The target is a bacterial Fido domain-containing protein.

Target sequence: MIPLWVETEVVLAIHDEQLAEHGGAGGIRDRMMLDSALDRPRNRHDLGGCDDICELAACYAFGLARNQGFVDGNKRVSAVVTELFLALNGYDLTANDSDVVRVWTAIAAGEMTEDDITAWIRRFASTSL

Starting binder sequence: MSYWERQLESLSKYLTPAERRLKQKAIDLYKKNHDGGKDKEALDEIYTQLYVFFKMMYISRQQ

Backbone model:
């Protein structure tokens, strides 16, 4: 099964929406770092042989929160893109909002490995099909 | 119109004016970056993803 990857244009729309709702400076700070974050899960699948949707979602969460591709809103974009990727691939993220904020704050602070994020996603994502 | 284009358009009446602009901006940019949107199957990906995204945002607001 080939994962449905989030399109770059959708990530940019998510960023615009998050700034409109929560404020912050617009723009891309480093396009190469943004692209690297978006390539990370694809490479883990294509080169690393990973078919685990939760592990691939953790790649999005880690890369987008930490690569600082945007001027502002990297943490929030990371959370929304991760949830969207899960939804596109048959998983519903069931964690409440306060848990999501706590976890993405820890990711952005460098306090969680990708393995930590994968384990958390496995606990709080349930298959919808 | 394809199935997913119809689904996305049916959602548009529930979007704010700003969200409708973001939707159209994403569609236009995708077409620009992907052969002017000539491949209908590829175009369905952007429609599907935007539908799922805006539906997620709508559901989130109900909580």
């Amino acid at each position: 099964m080939i994962p449905l990857w989030v399109e770059t244009e959708v990530v940019l729309a998510i960023h615009d929406e998050q700034l409109a709702e929560h404020g912050g400076a617009g723009g891309i700070r480093d396009r190469m770092m943004l692209d690297s974050a978006l390539d990370r899960p694809r490479n883990r699948h294509d080169l690393g042989g990973c078919d685990d949707i939760c592990e691939l979602a953790a790649c999005y969460a880690f890369g987008l929160a930490r690569n600082q591709g945007f001027v502002d809103g990297n943490k929030r974009v990371s959370a929304v893109v991760t949830e969207l990727f899960l939804a596109l691939n048959g998983y519903d993220l069931t964690a409440n909002d306060s848990d999501v904020v706590r976890v993405w704050t820890a990711i952005a602070a460098g306090e969680m490995t990708e393995d930590d994020i994968t384990a958390w996603i496995r606990r709080f994502a349930s298959t919808s099909l | 119109m394809s199935y997913w284009e119809r689904q996305l358009e049916s959602l548009s009446k529930y979007l704010t004016p700003a969200e409708r602009r973001l939707k159209q901006k994403a569609i236009d940019l995708y077409k620009k970056n992907h052969d002017g949107g000539k491949d209908k199957e590829a175009l369905d990906e952007i429609y599907t993803q935007l539908y799922v995204f805006f539906k997620m945002m709508y559901i989130s607001r109900q909580q």

All structures and changes in binding described here are computed predictions, not laboratory measurements.

The first step changes binder tyrosine 30 to arginine and glutamate 45 to alanine. Tyr30 rests against target Glu7 and Glu9, while Glu45 sits near the like-charged Glu7. The variant ranks about the same, so the starting design remains the reference, the best design so far. Ala45 touches target Glu7, but Arg30 finds no stable partner. Reduced repulsion may offset the lost packing.

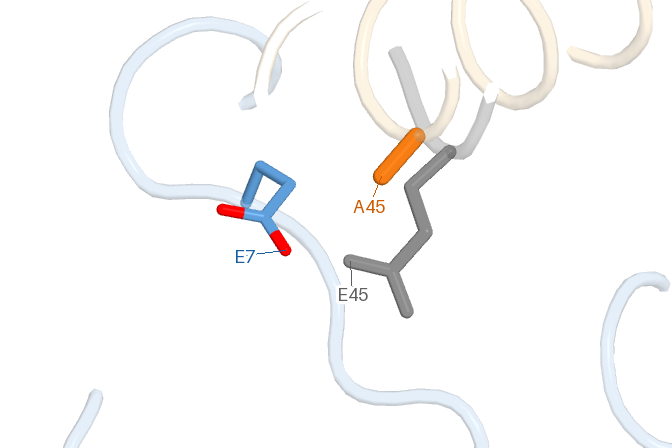
Glutamate 45 to alanine beside target Glu7, with the old side chain gray, the new one orange and target residues blue. In every panel, a dashed line is a polar contact in that particular model; the text counts only contacts that most of the models share.

Next comes threonine 48 to lysine, at a position that grazes target Leu88. The variant ranks better and becomes the reference. Lys48 only brushes target Leu4, which hardly explains the gain. Added positive charge may suit this acidic surface, and elsewhere binder Arg21 gains a salt bridge to target Glu17.

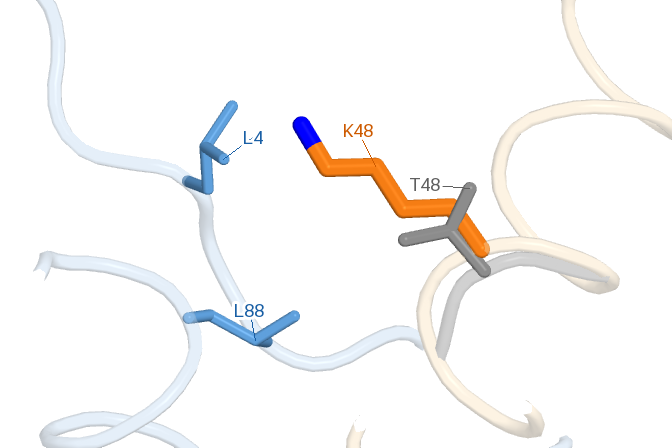
Threonine 48 to lysine, with target Leu4 and Leu88.

Phenylalanine 53 to asparagine replaces a ring nestled against target Ile14, Val80 and Leu84. Predicted binding is far weaker, and the binder can no longer be placed reliably. A small polar amide probably cannot cover this hydrophobic patch.

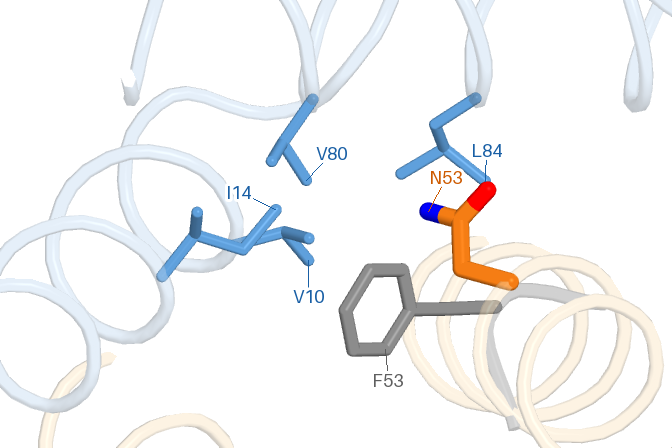
Phenylalanine 53 to asparagine, overlaid on the earlier pose, with target Val10, Ile14, Val80 and Leu84.

The fourth step pairs leucine 29 to valine with phenylalanine 53 to methionine. Leu29 contacts target Glu9 and Leu12, and Phe53 covers the hydrophobic patch. The pair ranks far worse. Val29 scarcely reaches target Glu9, and Met53 keeps only target Ile14. Both lose packing, so either could be responsible.

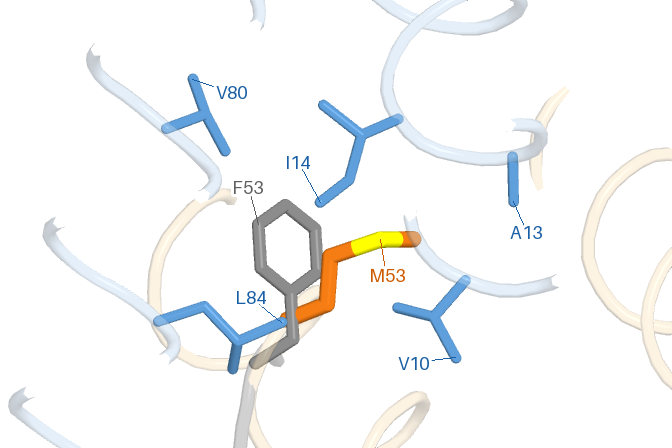
Phenylalanine 53 to methionine, with target Ile14, Val80 and Leu84.

Phenylalanine 53 to tyrosine adds a hydroxyl to the ring on that same patch. The ranking is essentially unchanged, and Phe53 stays. Tyr53 retains target Ile14, Val80 and Leu84 and hydrogen bonds to target Glu17, which loses its salt bridge to binder Arg21. The aromatic ring appears to be what matters.

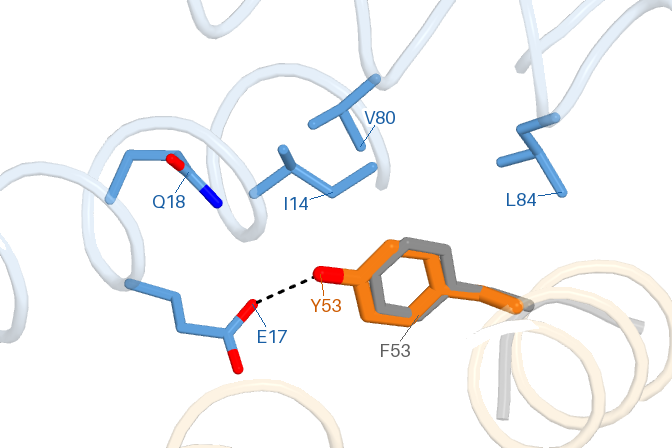
Phenylalanine 53 to tyrosine, with target Ile14, Glu17, Val80 and Leu84.

Leucine 29 to phenylalanine enlarges the side chain lying against target Glu9 and Leu12. This variant is predicted to bind much more weakly. Phe29 keeps both partners and adds target Ala13, while binder Glu45 approaches the like-charged target Glu7. These contacts do not clearly explain so large a loss.

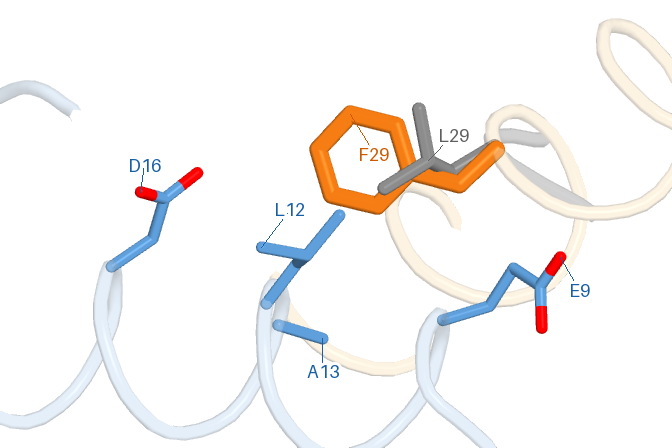
Leucine 29 to phenylalanine, with target Glu9, Leu12 and Ala13.

The seventh step combines valine 52 to methionine with methionine 56 to histidine. Val52 touches target Leu84, Ala87 and Leu88, and Met56 lies on target Glu83 and Leu84. The result ranks far worse. Met52 retains only Leu88, and His56 hydrogen bonds to Glu83 but leaves Leu84. Binder Phe53 also loses target Ile14. Poorer hydrophobic coverage is a likely cause, though neither replacement is isolated.

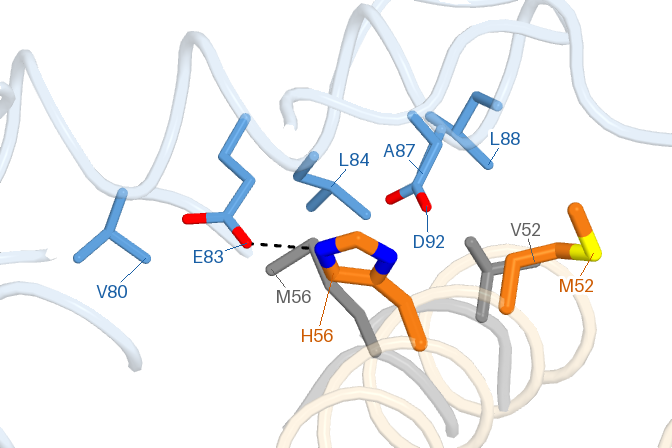
Valine 52 to methionine and methionine 56 to histidine, with target Glu83, Leu84, Ala87 and Leu88.

Alanine 26 to asparagine alters a residue in light contact with target Glu9, Val10 and Ala13. Binding is predicted to be far weaker. Asn26 presses against Ala13, while binder Leu22 loses that contact and binder Arg21 loses its salt bridge. The larger side chain may disturb the seating of the binder's second helix.

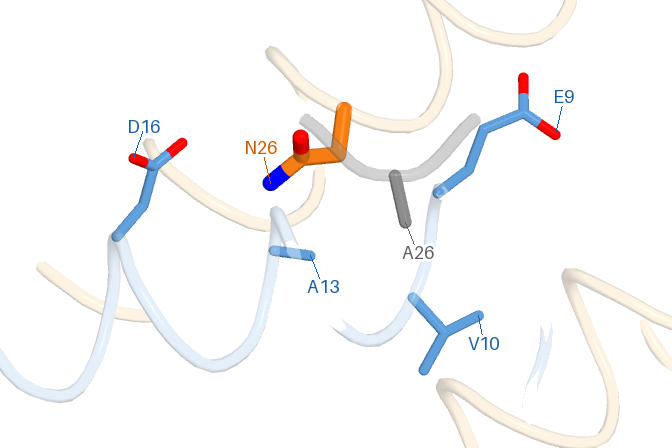
Alanine 26 to asparagine, with target Glu9, Val10, Ala13 and Asp16.

The ninth step is isoleucine 46 to phenylalanine, where Ile46 touches target Glu7. The variant is predicted to bind more tightly, and Phe46 joins Lys48 in the reference. The ring reaches target Glu7, Glu9 and Val10, suggesting that it fills space the isoleucine leaves open.

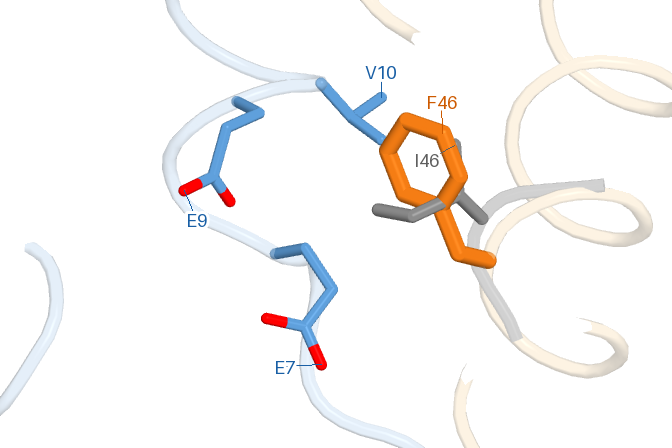
Isoleucine 46 to phenylalanine, with target Glu7, Glu9 and Val10.

Alanine 26 to lysine replaces a methyl group that now skims target Glu9 and Ala13. The design ranks far worse, and no dependable bound arrangement emerges. Together with the asparagine result, this suggests there is room for only a small side chain, despite the nearby acids.

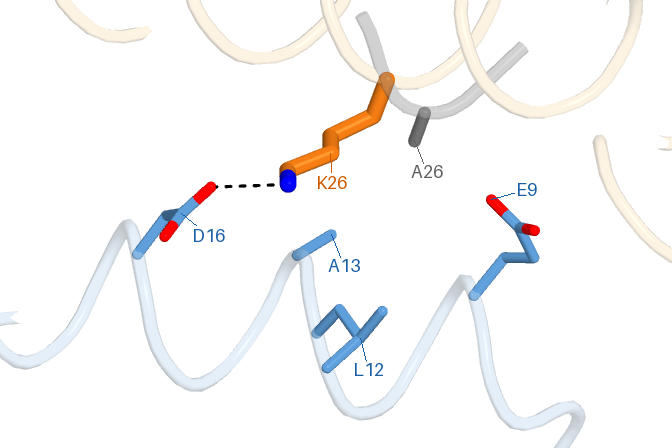
Alanine 26 to lysine, with target Glu9, Leu12, Ala13 and Asp16.

The next step joins leucine 22 to isoleucine with serine 60 to lysine. Leu22 lies against target Ala13, Asp16 and Glu17, whereas Ser60 has no consistent partner. The pair ranks better, and both replacements enter the reference. Ile22 keeps the same neighbours, Lys60 forms a salt bridge with target Glu83, and binder Met57 gains target Val80. The new charge pair is a plausible contributor, but its effect cannot be separated from that of Ile22.

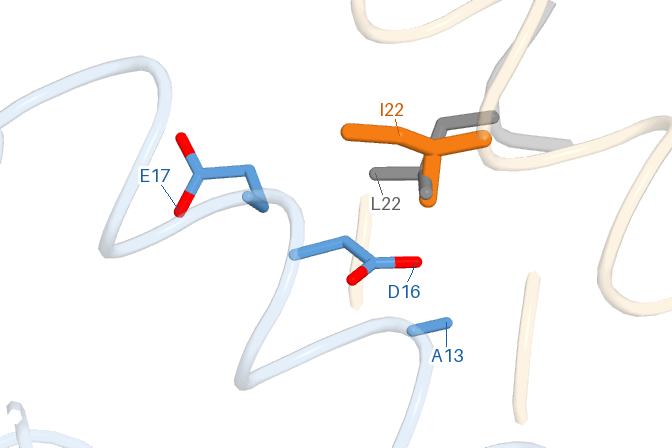
Leucine 22 to isoleucine, with target Ala13, Asp16 and Glu17.

Leucine 29 to tyrosine changes a residue that now contacts only target Glu9. Predicted binding is about the same, and Leu29 is retained. Tyr29 makes only glancing contact with Glu9. Its tolerance in this reference argues against ring size alone explaining the earlier phenylalanine result.

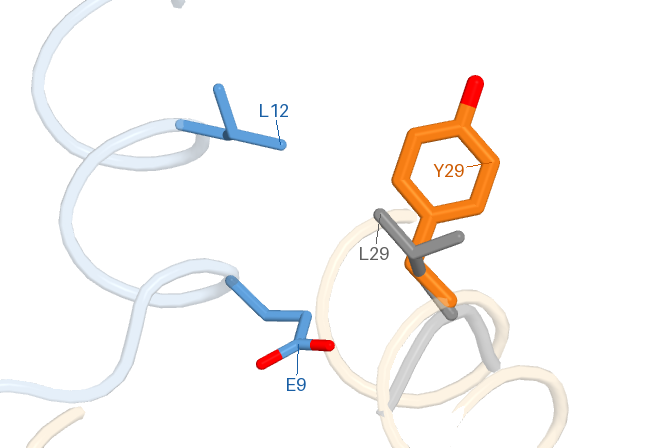
Leucine 29 to tyrosine, with target Glu9 and Leu12.

Glutamate 45 to leucine comes together with valine 52 to alanine. Glu45 touches target Leu4, and Val52 meets target Leu84 and Leu88. The variant ranks about level with the reference and is not carried forward. Leu45 still touches Leu4, while Ala52 hardly reaches its two leucines. Either both replacements matter little or their effects cancel.

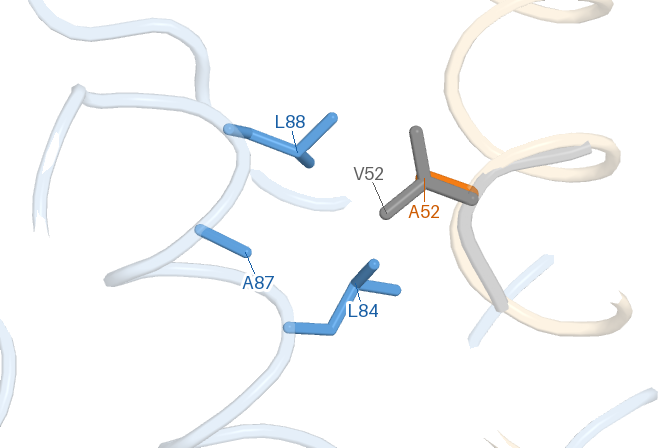
Valine 52 to alanine, with target Leu84, Ala87 and Leu88.

Leucine 29 to arginine puts a positive charge where the leucine meets target Glu9. The ranking again holds steady, leaving the reference in place. Arg29 lies along target Glu9 and Leu12 without forming a salt bridge, so its aliphatic portion may simply stand in for leucine.

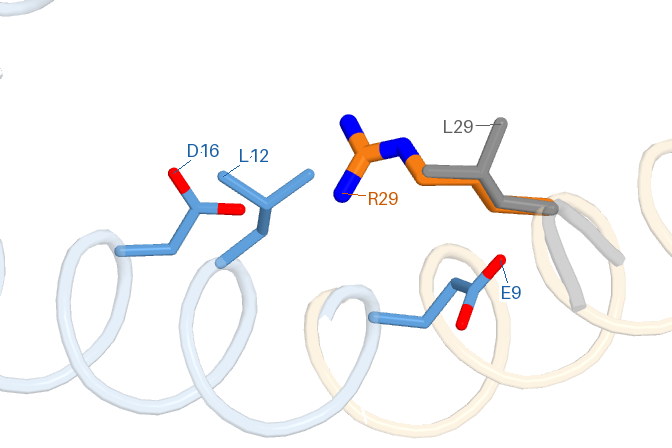
Leucine 29 to arginine, with target Glu9, Leu12 and Asp16.

Methionine 56 to asparagine shortens the side chain spanning target Glu83 and Leu84. The variant is predicted to bind far more weakly. Asn56 makes no lasting target contact, and binder Val52 loses target Leu88. This position probably needs length to reach the surface.

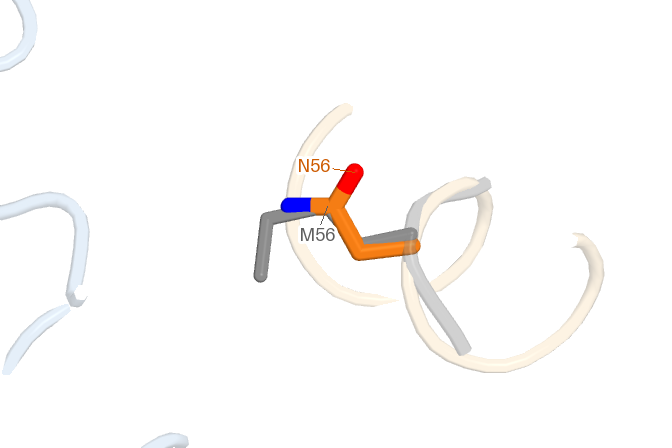
Methionine 56 to asparagine, with the old binder overlaid on the new pose.

The sixteenth step pairs methionine 56 to lysine with methionine 57 to glutamine. Met56 contacts target Glu83 and Leu84, and Met57 contacts target Glu17 and Val80. The design ranks about the same, so both methionines stay. Lys56 forms a salt bridge with Glu83, and Gln57 hydrogen bonds to Glu17. These polar interactions may compensate for the lost contacts with Leu84 and Val80.

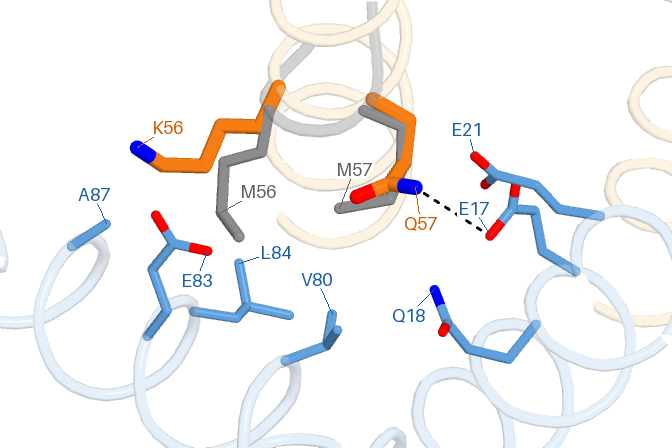
Methionine 56 to lysine and methionine 57 to glutamine, with target Glu17, Val80, Glu83 and Leu84.

The best design is the reference from the eleventh step, carrying leucine 22 to isoleucine, isoleucine 46 to phenylalanine, threonine 48 to lysine and serine 60 to lysine. It ranks far better than the start, and its interface is predicted with confidence.

Final binder sequence: MSYWERQLESLSKYLTPAERRIKQKAIDLYKKNHDGGKDKEALDEFYKQLYVFFKMMYIKRQQ

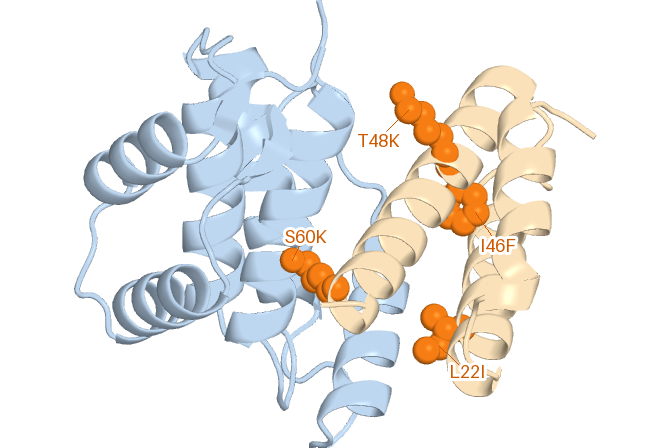
The final complex, with the target pale blue, the binder pale orange and side chains that differ from the start as orange spheres.

The predictions favor a binder whose third helix covers the target's hydrophobic patch. That calls for phenylalanine or tyrosine at binder position 53, over target Ile14, Val80 and Leu84, and for phenylalanine at 46, beside target Glu7 and Val10. Position 56 suits a long, flexible side chain: methionine, or lysine when accompanied by Gln57. Binder Gln49 hydrogen bonds to the backbone of target Trp5 and Glu7, although no replacement tests its importance.

Around this core, the predictions favor lysine at binder position 48, and Ile22 together with Lys60, which pairs with target Glu83. On the second helix, binder Lys25 and Asn33, both untested, make polar contacts with target Asp16 and Glu9, respectively. Position 26 is best left as alanine, and no replacement tried at 29 improves on leucine. The choices to avoid are larger residues at 26, short polar ones at 53 or 56, phenylalanine at 29, and the combinations Val29 with Met53 and Met52 with His56.